The surface this binder covers is made of a helix bearing acidic side chains and a neighbouring strand whose backbone edge is open for pairing. It belongs to the UPF0201 protein Mzhil_2008 from Methanosarcinaceae, and the binder is a 94-residue minibinder. Every structure and outcome here is a model's prediction, untested by experiment.

Target sequence: MIDVEISAAVNPTENCSRIMDGIDNIFPQIEMELKKSAGAYNIIGHGKLNSLERMHDLLRKEKILDTARKELEKGQSSDGSYTCILINKQVATVGHINFPATEEPLGSIHLTIKAHSRKELESLFEWLAPHTRDGVPETELDISYVKE

Starting binder sequence: SEERKKKKFVKQLQKLLKKYGVEISEEKAEKFYEAYKNEKDENNLVMFFIDDDGNLVLLYFGTEITFFKDGKKVKVGDKEGDKDKFLSILSLLQ

Co-folded model of the target and the binder:
Amino acid sequence: MIDVEISAAVNPTENCSRIMDGIDNIFPQIEMELKKSAGAYNIIGHGKLNSLERMHDLLRKEKILDTARKELEKGQSSDGSYTCILINKQVATVGHINFPATEEPLGSIHLTIKAHSRKELESLFEWLAPHTRDGVPETELDISYVKE
Amino acid sequence: SEERKKKKFVKQLQKLLKKYGVEISEEKAEKFYEAYKNEKDENNLVMFFIDDDGNLVLLYFGTEITFFKDGKKVKVGDKEGDKDKFLSILSLLQ
């Protein structure tokens, strides 16, 4: 059982529909809602494993599997059951994935992937961003592998 | 695609308004989407959001409409009351 959560701030100088389009470019199956709290707008969305399918394709198209794997592992919790990673908010608006080193000045897209166990999350890593050799995935698993 | 994004937005807006006791026609929701995509003037914002109290707020060309989570009350500007006191304004959503 995989739960996917995304969030991103929308600052007063930013265009809300453009930021939502950016997230939709990567996560088209996530329903997003806008929340206003303490005078600030935040986009929040929830999904399941299938909401990662476009990201799965984009990581391969853009040939960034190794980078994505490193980010997923770096964001992994100490008990191993979830990961939190950053995705470049502005780059998403042009339909690409970029992993910033730290929170961007106007905020980043926060992606949290929660699994039932460390083993389940690591199975997700093997499906989403397998290790590569010479730019080619060493294994290419079907999405059903993760649902085990 | 832009058509997929419009359909997704329209479906979500219809679902949220219905959860708050109000229906919007597909035609009106599509017009809301087009305005949301195109209007950038902060005095004419077109958008919807959930506030801290869990109410649905629509901004429609300088008019703020709050749909309370009880599904019964509405606020337009400074005036608050049951939905039937705002029938003429709510009919614009149909």
């Amino acid at each position: 059982m995989i739960d996917v959560e995304i969030s991103a701030a929308v600052n007063p100088t930013e265009n809300c529909s453009r930021i939502m389009d950016g997230i939709d470019n990567i996560f088209p199956q996530i329903e997003m809602e806008l929340k206003k709290s303490a005078g600030a707008y935040n986009i929040i969305g929830h999904g399941k494993l299938n909401s990662l399918e476009r990201m799965h394709d984009l990581l391969r198209k853009e040939k960034i599997l190794d980078t994505a794997r490193k980010e997923l592992e770096k964001g992994q919790s100490s008990d191993g059951s979830y990961t939190c990673i950053l995705i470049n908010k502005q780059v998403a608006t042009v339909g690409h994935i970029n992993f910033p080193a730290t929170e961007e000045p106007l905020g980043s897209i926060h992606l949290t992937i929660k699994a039932h166990s460390r083993k389940e999350l690591e199975s997700l890593f093997e499906w989403l961003a397998p290790h590569t050799r010479d730019g080619v995935p060493e294994t290419e698993l079907d999405i059903s592998y993760v649902k085990e | 695609s832009e058509e997929r994004k419009k359909k997704k937005f329209v479906k979500q807006l219809q679902k949220l308004l219905k959860k708050y006791g109000v229906e919007i026609s597909e035609e009106k929701a599509e017009k809301f989407y087009e305005a949301y995509k195109n209007e950038k003037d902060e005095n004419n914002l077109v958008m919807f959001f959930i506030d801290d109290d869990g109410n649905l707020v629509l901004l429609y060309f300088g008019t703020e409409i709050t749909f309370f989570k009880d599904g019964k009350k509405v606020k337009v500007g400074d005036k608050e009351g049951d939905k039937d006191k705002f029938l003429s304004i709510l009919s614009l959503l149909q």

At the start, R4, K5, K8, Q12 and K15 on the binder's first helix face the target from D21 to M32. On its second helix, Y36 and K37 meet target S17 and D21. On its first strand, M47 and F49 rest against target L34 and Y41, while I50 pairs with the target's backbone. Each candidate is made from, and compared with, the best design so far, called the template.

What happens with K5N and K8D on the binder's first helix and F49I on its first strand? The candidate comes out far behind in the prediction, with no reliable placement on the target. In the template, binder K5 hydrogen-bonds to target N25, K8 forms a salt bridge with target D24, and F49 lies against target L34, K36 and Y41. An aspartate facing D24 would plausibly be repelled, but any of the three replacements could contribute.

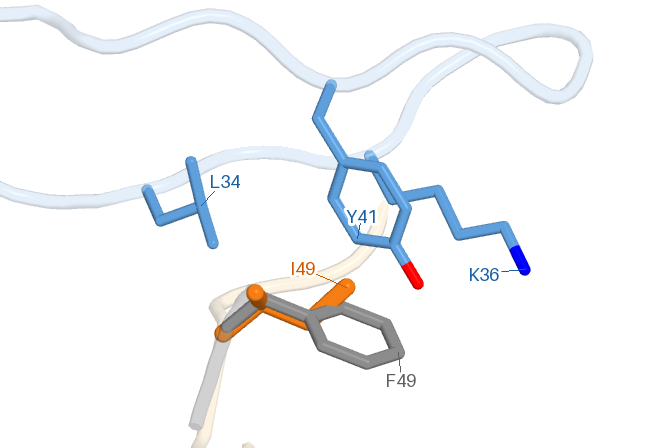
F49I is laid onto the earlier pose beside target L34, K36 and Y41, with the old side chain gray, the new one orange and target residues blue. Here and below, any dashes link polar atoms that lie close in one sampled model; the text goes by what most predictions agree on, which may be fewer bonds.

How does the binder fare with F49Y and, in its third helix, L92I? It falls behind in the prediction, and its position on the target is uncertain. Tyrosine keeps the ring that lay against target L34, K36 and Y41 and adds a hydroxyl, while binder L92 had no lasting contact. The old contacts do not explain the loss.

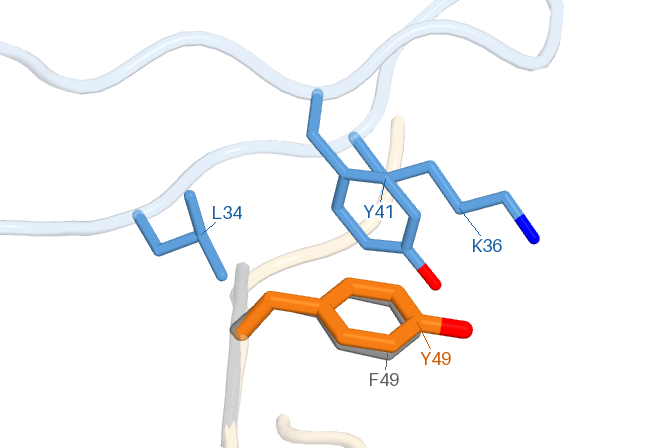
F49Y is shown with target L34, K36 and Y41.

What about K15R on the first helix with F48M on the first strand? This pair comes out ahead in the prediction and enters the template. Binder R15 keeps the lysine's salt bridge with target E31, and position 48 only grazes target L34 with either side chain. Binder Q12 gains packing against E31, although binder E2 moves near the like-charged target D21. Arginine's broad charged group may suit E31 better, but its effect cannot be separated from that of F48M.

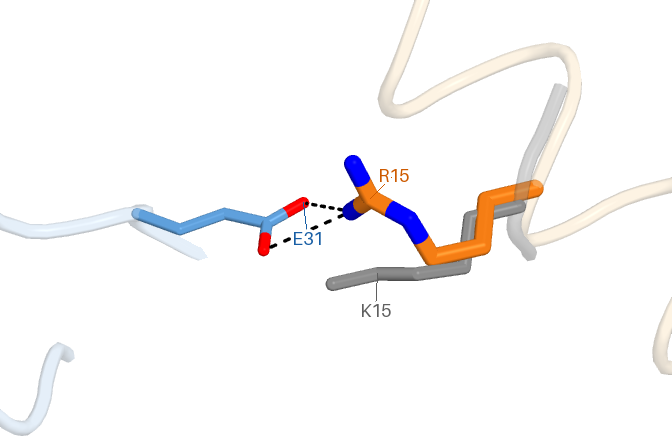
K15R is shown with target E31.

Where does K40D, in a binder loop, together with F49Y leave the design? The prediction puts it behind. Binder Y49 covers the same target residues as the phenylalanine did. Position 40 gives up a faint contact with target S17 while still brushing N15, and binder K5 loses its hydrogen bond to target N25. Reversing a charge near the acidic target helix may be the cost.

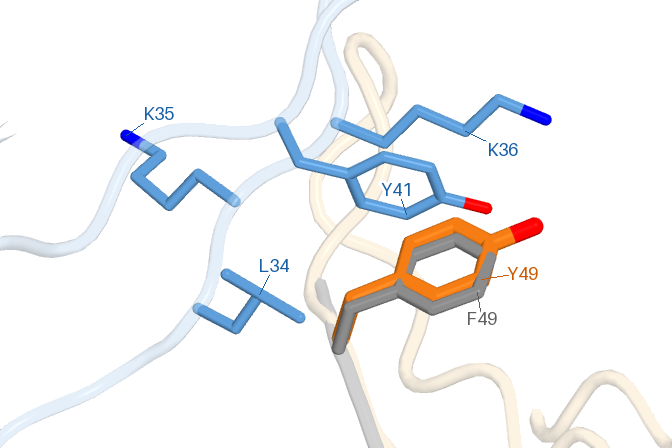
F49Y appears beside target L34, K35, K36 and Y41.

And if F49Y comes with D52E, in the loop after the first strand, and F86N, in the third helix? The candidate moves ahead in the prediction, and all three are carried forward. Binder Y49 again keeps the ring's contacts, and position 86 makes no steady contact before or after. Binder D52 hydrogen-bonded to target S37 and the backbone of A38; E52 still lies against S37 and makes a backbone-to-backbone bond with target K36. Longer strand pairing is a plausible benefit. Since F49Y occurs in candidates on both sides of their templates, it earns no credit alone.

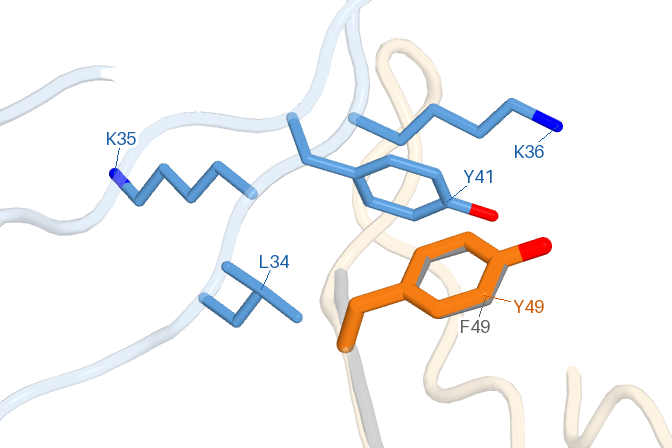
F49Y is drawn against target L34, K35, K36 and Y41.

What comes of two loop replacements in the binder, E39D and L45E? They come out ahead in the prediction and join the template. Where binder E39 only brushed target N15, D39 makes a backbone hydrogen bond with it. Binder M47 also picks up packing on target C16, a contact seen in the starting design. Position 45 has no regular target partner in either form. The loop may now sit better at the start of the target helix, through either change.

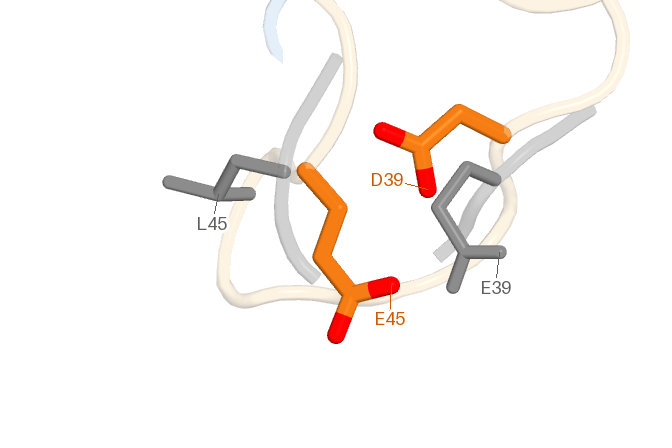
E39D and L45E are shown, with no target residue near enough to be drawn.

How do Q12L on the first helix and F61L in a loop compare with the template? The candidate lands behind in the prediction. Leucine at binder position 12 still rests on target E31, but it lacks the amide that hydrogen-bonded to the backbone of target M32. The bond from binder K5 to target N25 goes too. As position 61 has no steady contact, these lost polar bonds are the likelier explanation, though F61L could act through the fold.

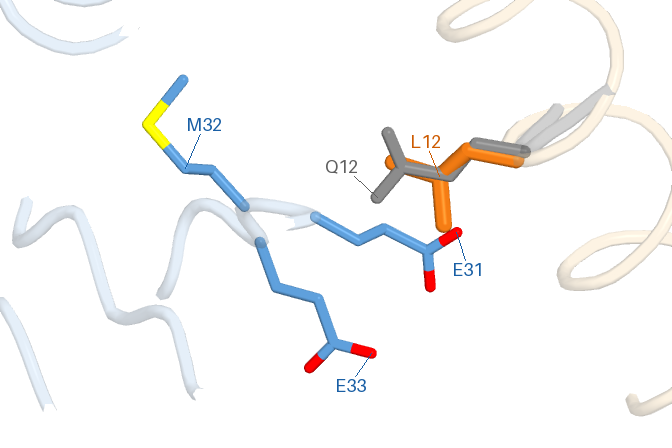
Q12L is shown with target E31, M32 and E33.

What is the effect of K37E on the second helix with L87S on the third? The prediction is about level, so the template stays. Binder position 37 loses its salt bridge with target D21, but binder K40 forms one instead, which may compensate. Neither leucine nor serine at position 87 holds a target contact.

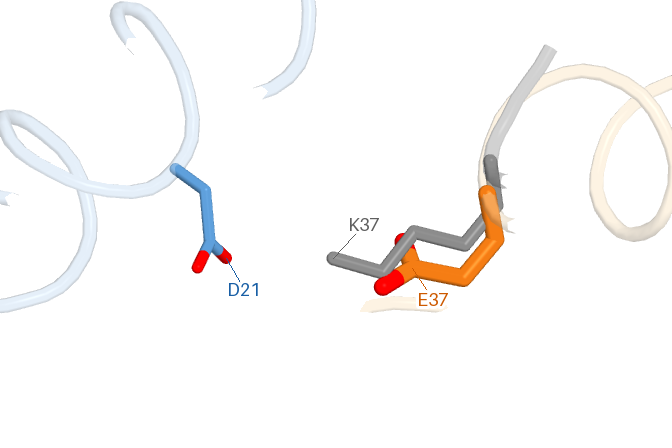
K37E is shown with target D21.

Does anything change with L13F on the first helix and L92I on the third? This candidate runs roughly even in the prediction and is not kept. Neither position engages the target steadily. Binder K8 gains packing on target E31 while binder M47 loses it on target L34, small shifts that may offset each other.

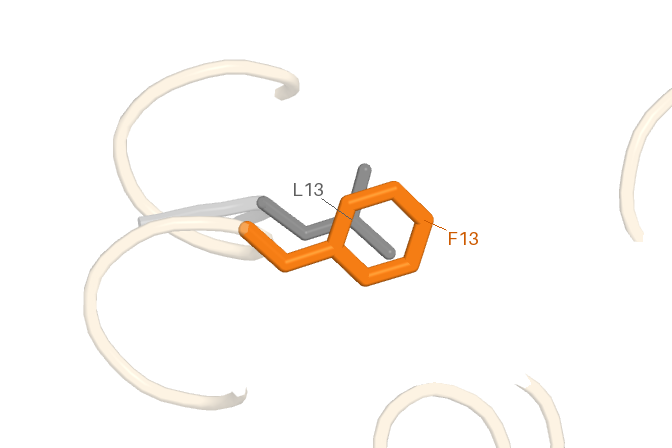
L13F is shown, with no target residue close enough to appear.

What if K37E and L92I are combined with L59N, on the binder's second strand? The result is far behind in the prediction. This time binder E37 sits close to target D21, acid against acid, and binder K40 makes a backbone bond with target N15 without taking over the salt bridge. Binder K5 loses target N25, and M47 loses target L34. K37E and L92I each appeared in a level candidate, which casts suspicion on L59N or on the combination. Position 59 has no steady target contact, so a polar residue there may disturb the binder's own packing.

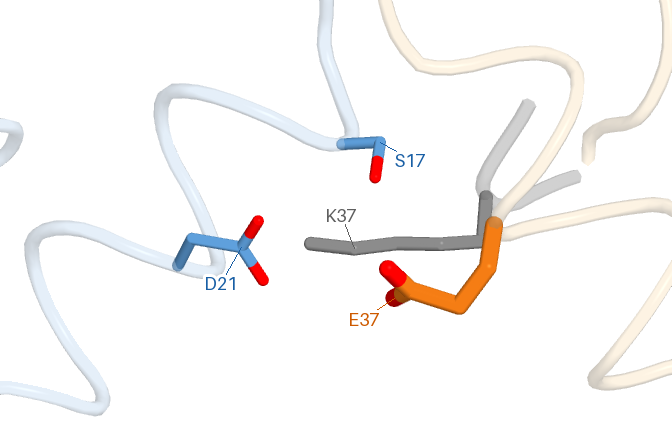
K37E appears with target S17 and D21.

How does the binder respond to K5Y on the first helix and I50F on the first strand? It drops far behind in the prediction and adopts a different pose. Binder K5 had engaged target D21, D24 and N25, whereas Y5 lies on target N11 and P12. Binder I50 had paired with the backbone of target L34 and K36, whereas F50 meets target N98, P100 and A101. Losing the charge and enlarging the strand residue may each unsettle the original arrangement, and the new contacts evidently do not make up for it.

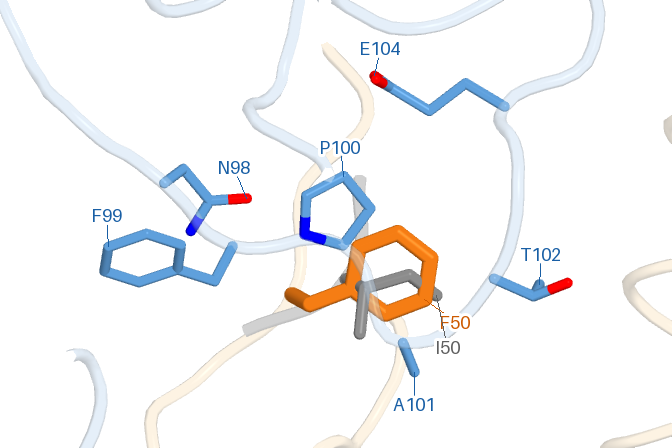
I50F is shown near target N98, F99, P100 and A101, with the old binder laid onto the new pose.

What follows from D39R in the loop and M48A on the first strand? The prediction is close to a tie, and the template is unchanged. Binder R39 trades the backbone bond with target N15 for a hydrogen bond to S17 and a salt bridge with D21. It also presses against the positively charged target R18, and binder K5 loses its own bridge to D21, so gains and losses may cancel. Binder A48 grazes target L34 just as the methionine did.

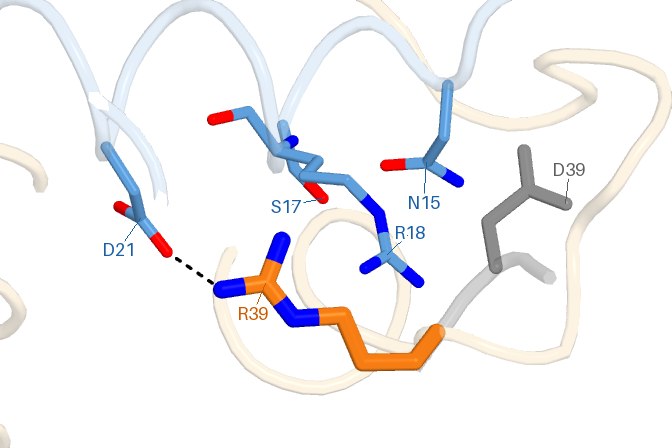
D39R is shown with target N15, S17, R18 and D21, with the old binder laid onto the new pose.

Where do Y36F on the second helix and D39E in the loop place the candidate? It comes out behind in the prediction. Binder Y36 rested on target S17, and F36 reaches target C16 and M20 as well, while binder E39 keeps the backbone bond with target N15. The contacts do not explain the setback, and they show that broader packing need not improve a design.

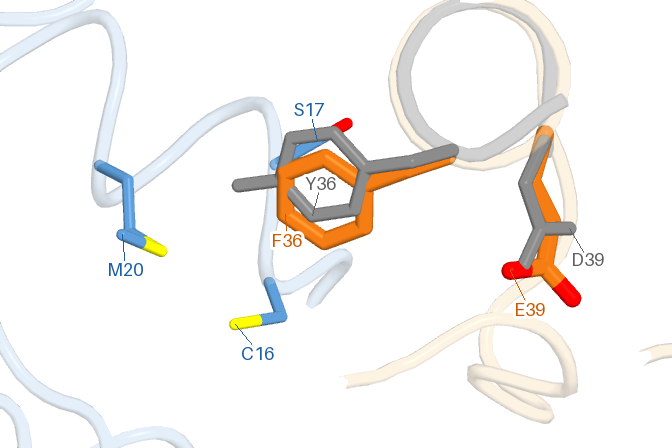
Y36F and D39E are drawn with target C16, S17 and M20.

What do K8H on the first helix and Y36N on the second do together? They put the candidate far behind in the prediction, and the pose shifts. Binder K8 had bridged to target D24 and bonded to the backbone of P28 and I30; the shorter, mostly neutral histidine makes only a hydrogen bond to D24. Binder N36 loses the ring's contact with target S17. Binder K5 also loses its bonds to target D21 and N25, and Q12 its packing on target E31, though I50 gains contact with target K35. Weakening both helices' footholds probably lets the binder slide.

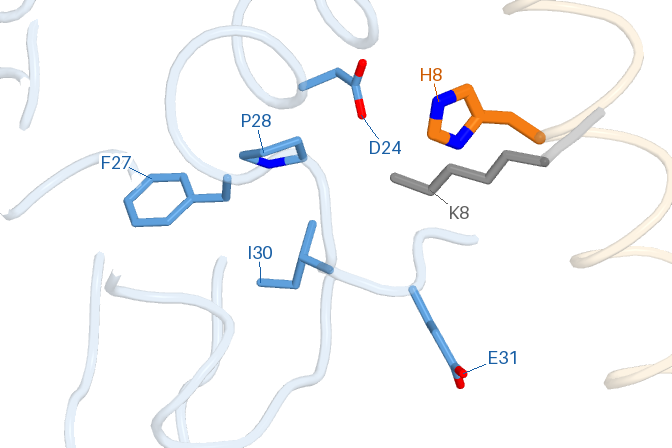
K8H is shown with target D24, F27, P28, I30 and E31.

How do Y49S and D51L, both on the first strand, turn out? The candidate trails far behind in the prediction and has no dependable pose. Serine is too small to replace the ring that spanned target L34, K36 and Y41. Binder D51 only skimmed target K36, so the missing ring is the more obvious suspect, though a role for D51L is not excluded.

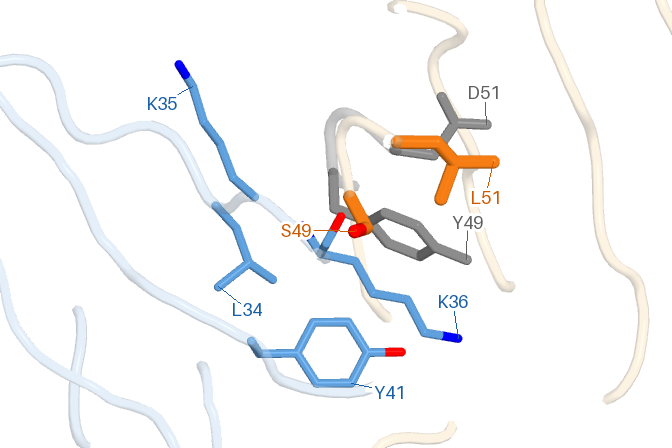
Y49S and D51L are laid onto the earlier pose beside target L34, K36 and Y41.

What results from Y36I on the second helix with D51F on the first strand? The prediction leaves it far behind, with no trustworthy placement. A branched isoleucine may fit target S17 and the binder's own helix less well than tyrosine. This candidate and the previous one also both make binder position 51 hydrophobic, so that aspartate may matter more than its faint contact with target K36 suggests.

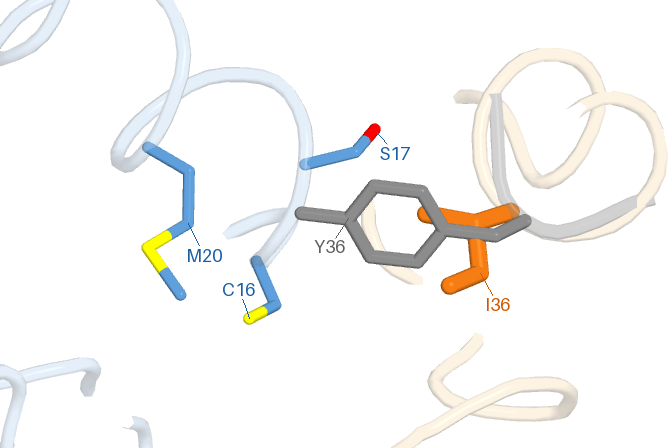
Y36I is laid onto the earlier pose beside target C16, S17 and M20.

The best design overall is the template carrying K15R, E39D, L45E, F48M, F49Y, D52E and F86N. It comes out far ahead of the start in the prediction, with a confidently modelled interface.

Final binder sequence: SEERKKKKFVKQLQRLLKKYGVEISEEKAEKFYEAYKNDKDENNEVMMYIDEDGNLVLLYFGTEITFFKDGKKVKVGDKEGDKDKNLSILSLLQ

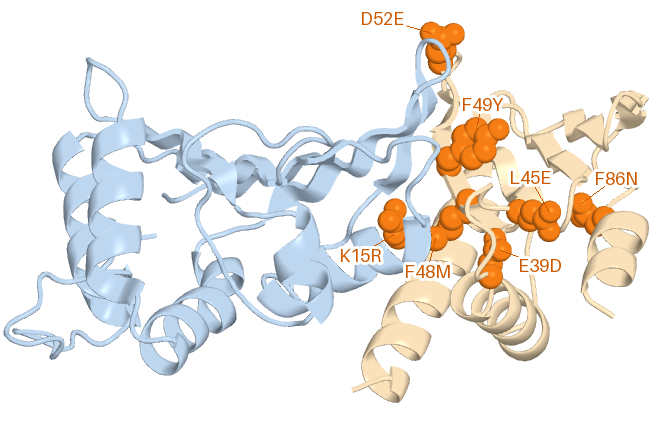
The whole final complex is shown with the target pale blue, the binder pale orange and the side chains that differ from the start as orange spheres.

Against this target, the predictions favor a positively charged helical face over the acidic residues. Binder R4 and K8 pair with target D24, K5 and K37 with target D21, and R15 with target E31. Long, flexible lysines appear to suit binder positions 5 and 8, where they also donate hydrogen bonds, and every candidate that loses the bond from K5 to target N25 falls behind. A glutamine at binder position 12 reaches the target backbone as a leucine cannot. Binder K37 seems dispensable when another lysine takes over its salt bridge.

Along the target strand, the predictions favor backbone pairing through binder I50 and E52, with M47 and an aromatic ring at 49 covering target L34 and Y41. Near target N15 and S17, they favor a tyrosine at binder position 36 and a loop that hydrogen-bonds through D39 and through N44, which reaches the backbone of target E14 and C16. Binder position 48 seems tolerant of side-chain size.

Because the replacements came in groups, the warnings are inferences. The predictions argue against an uncompensated acid facing target D21 or D24, and, within the binder, against non-aromatic residues at 36 or 49, aromatic residues at 5 and 50 together, hydrophobic residues at 51 and a polar residue in place of L59.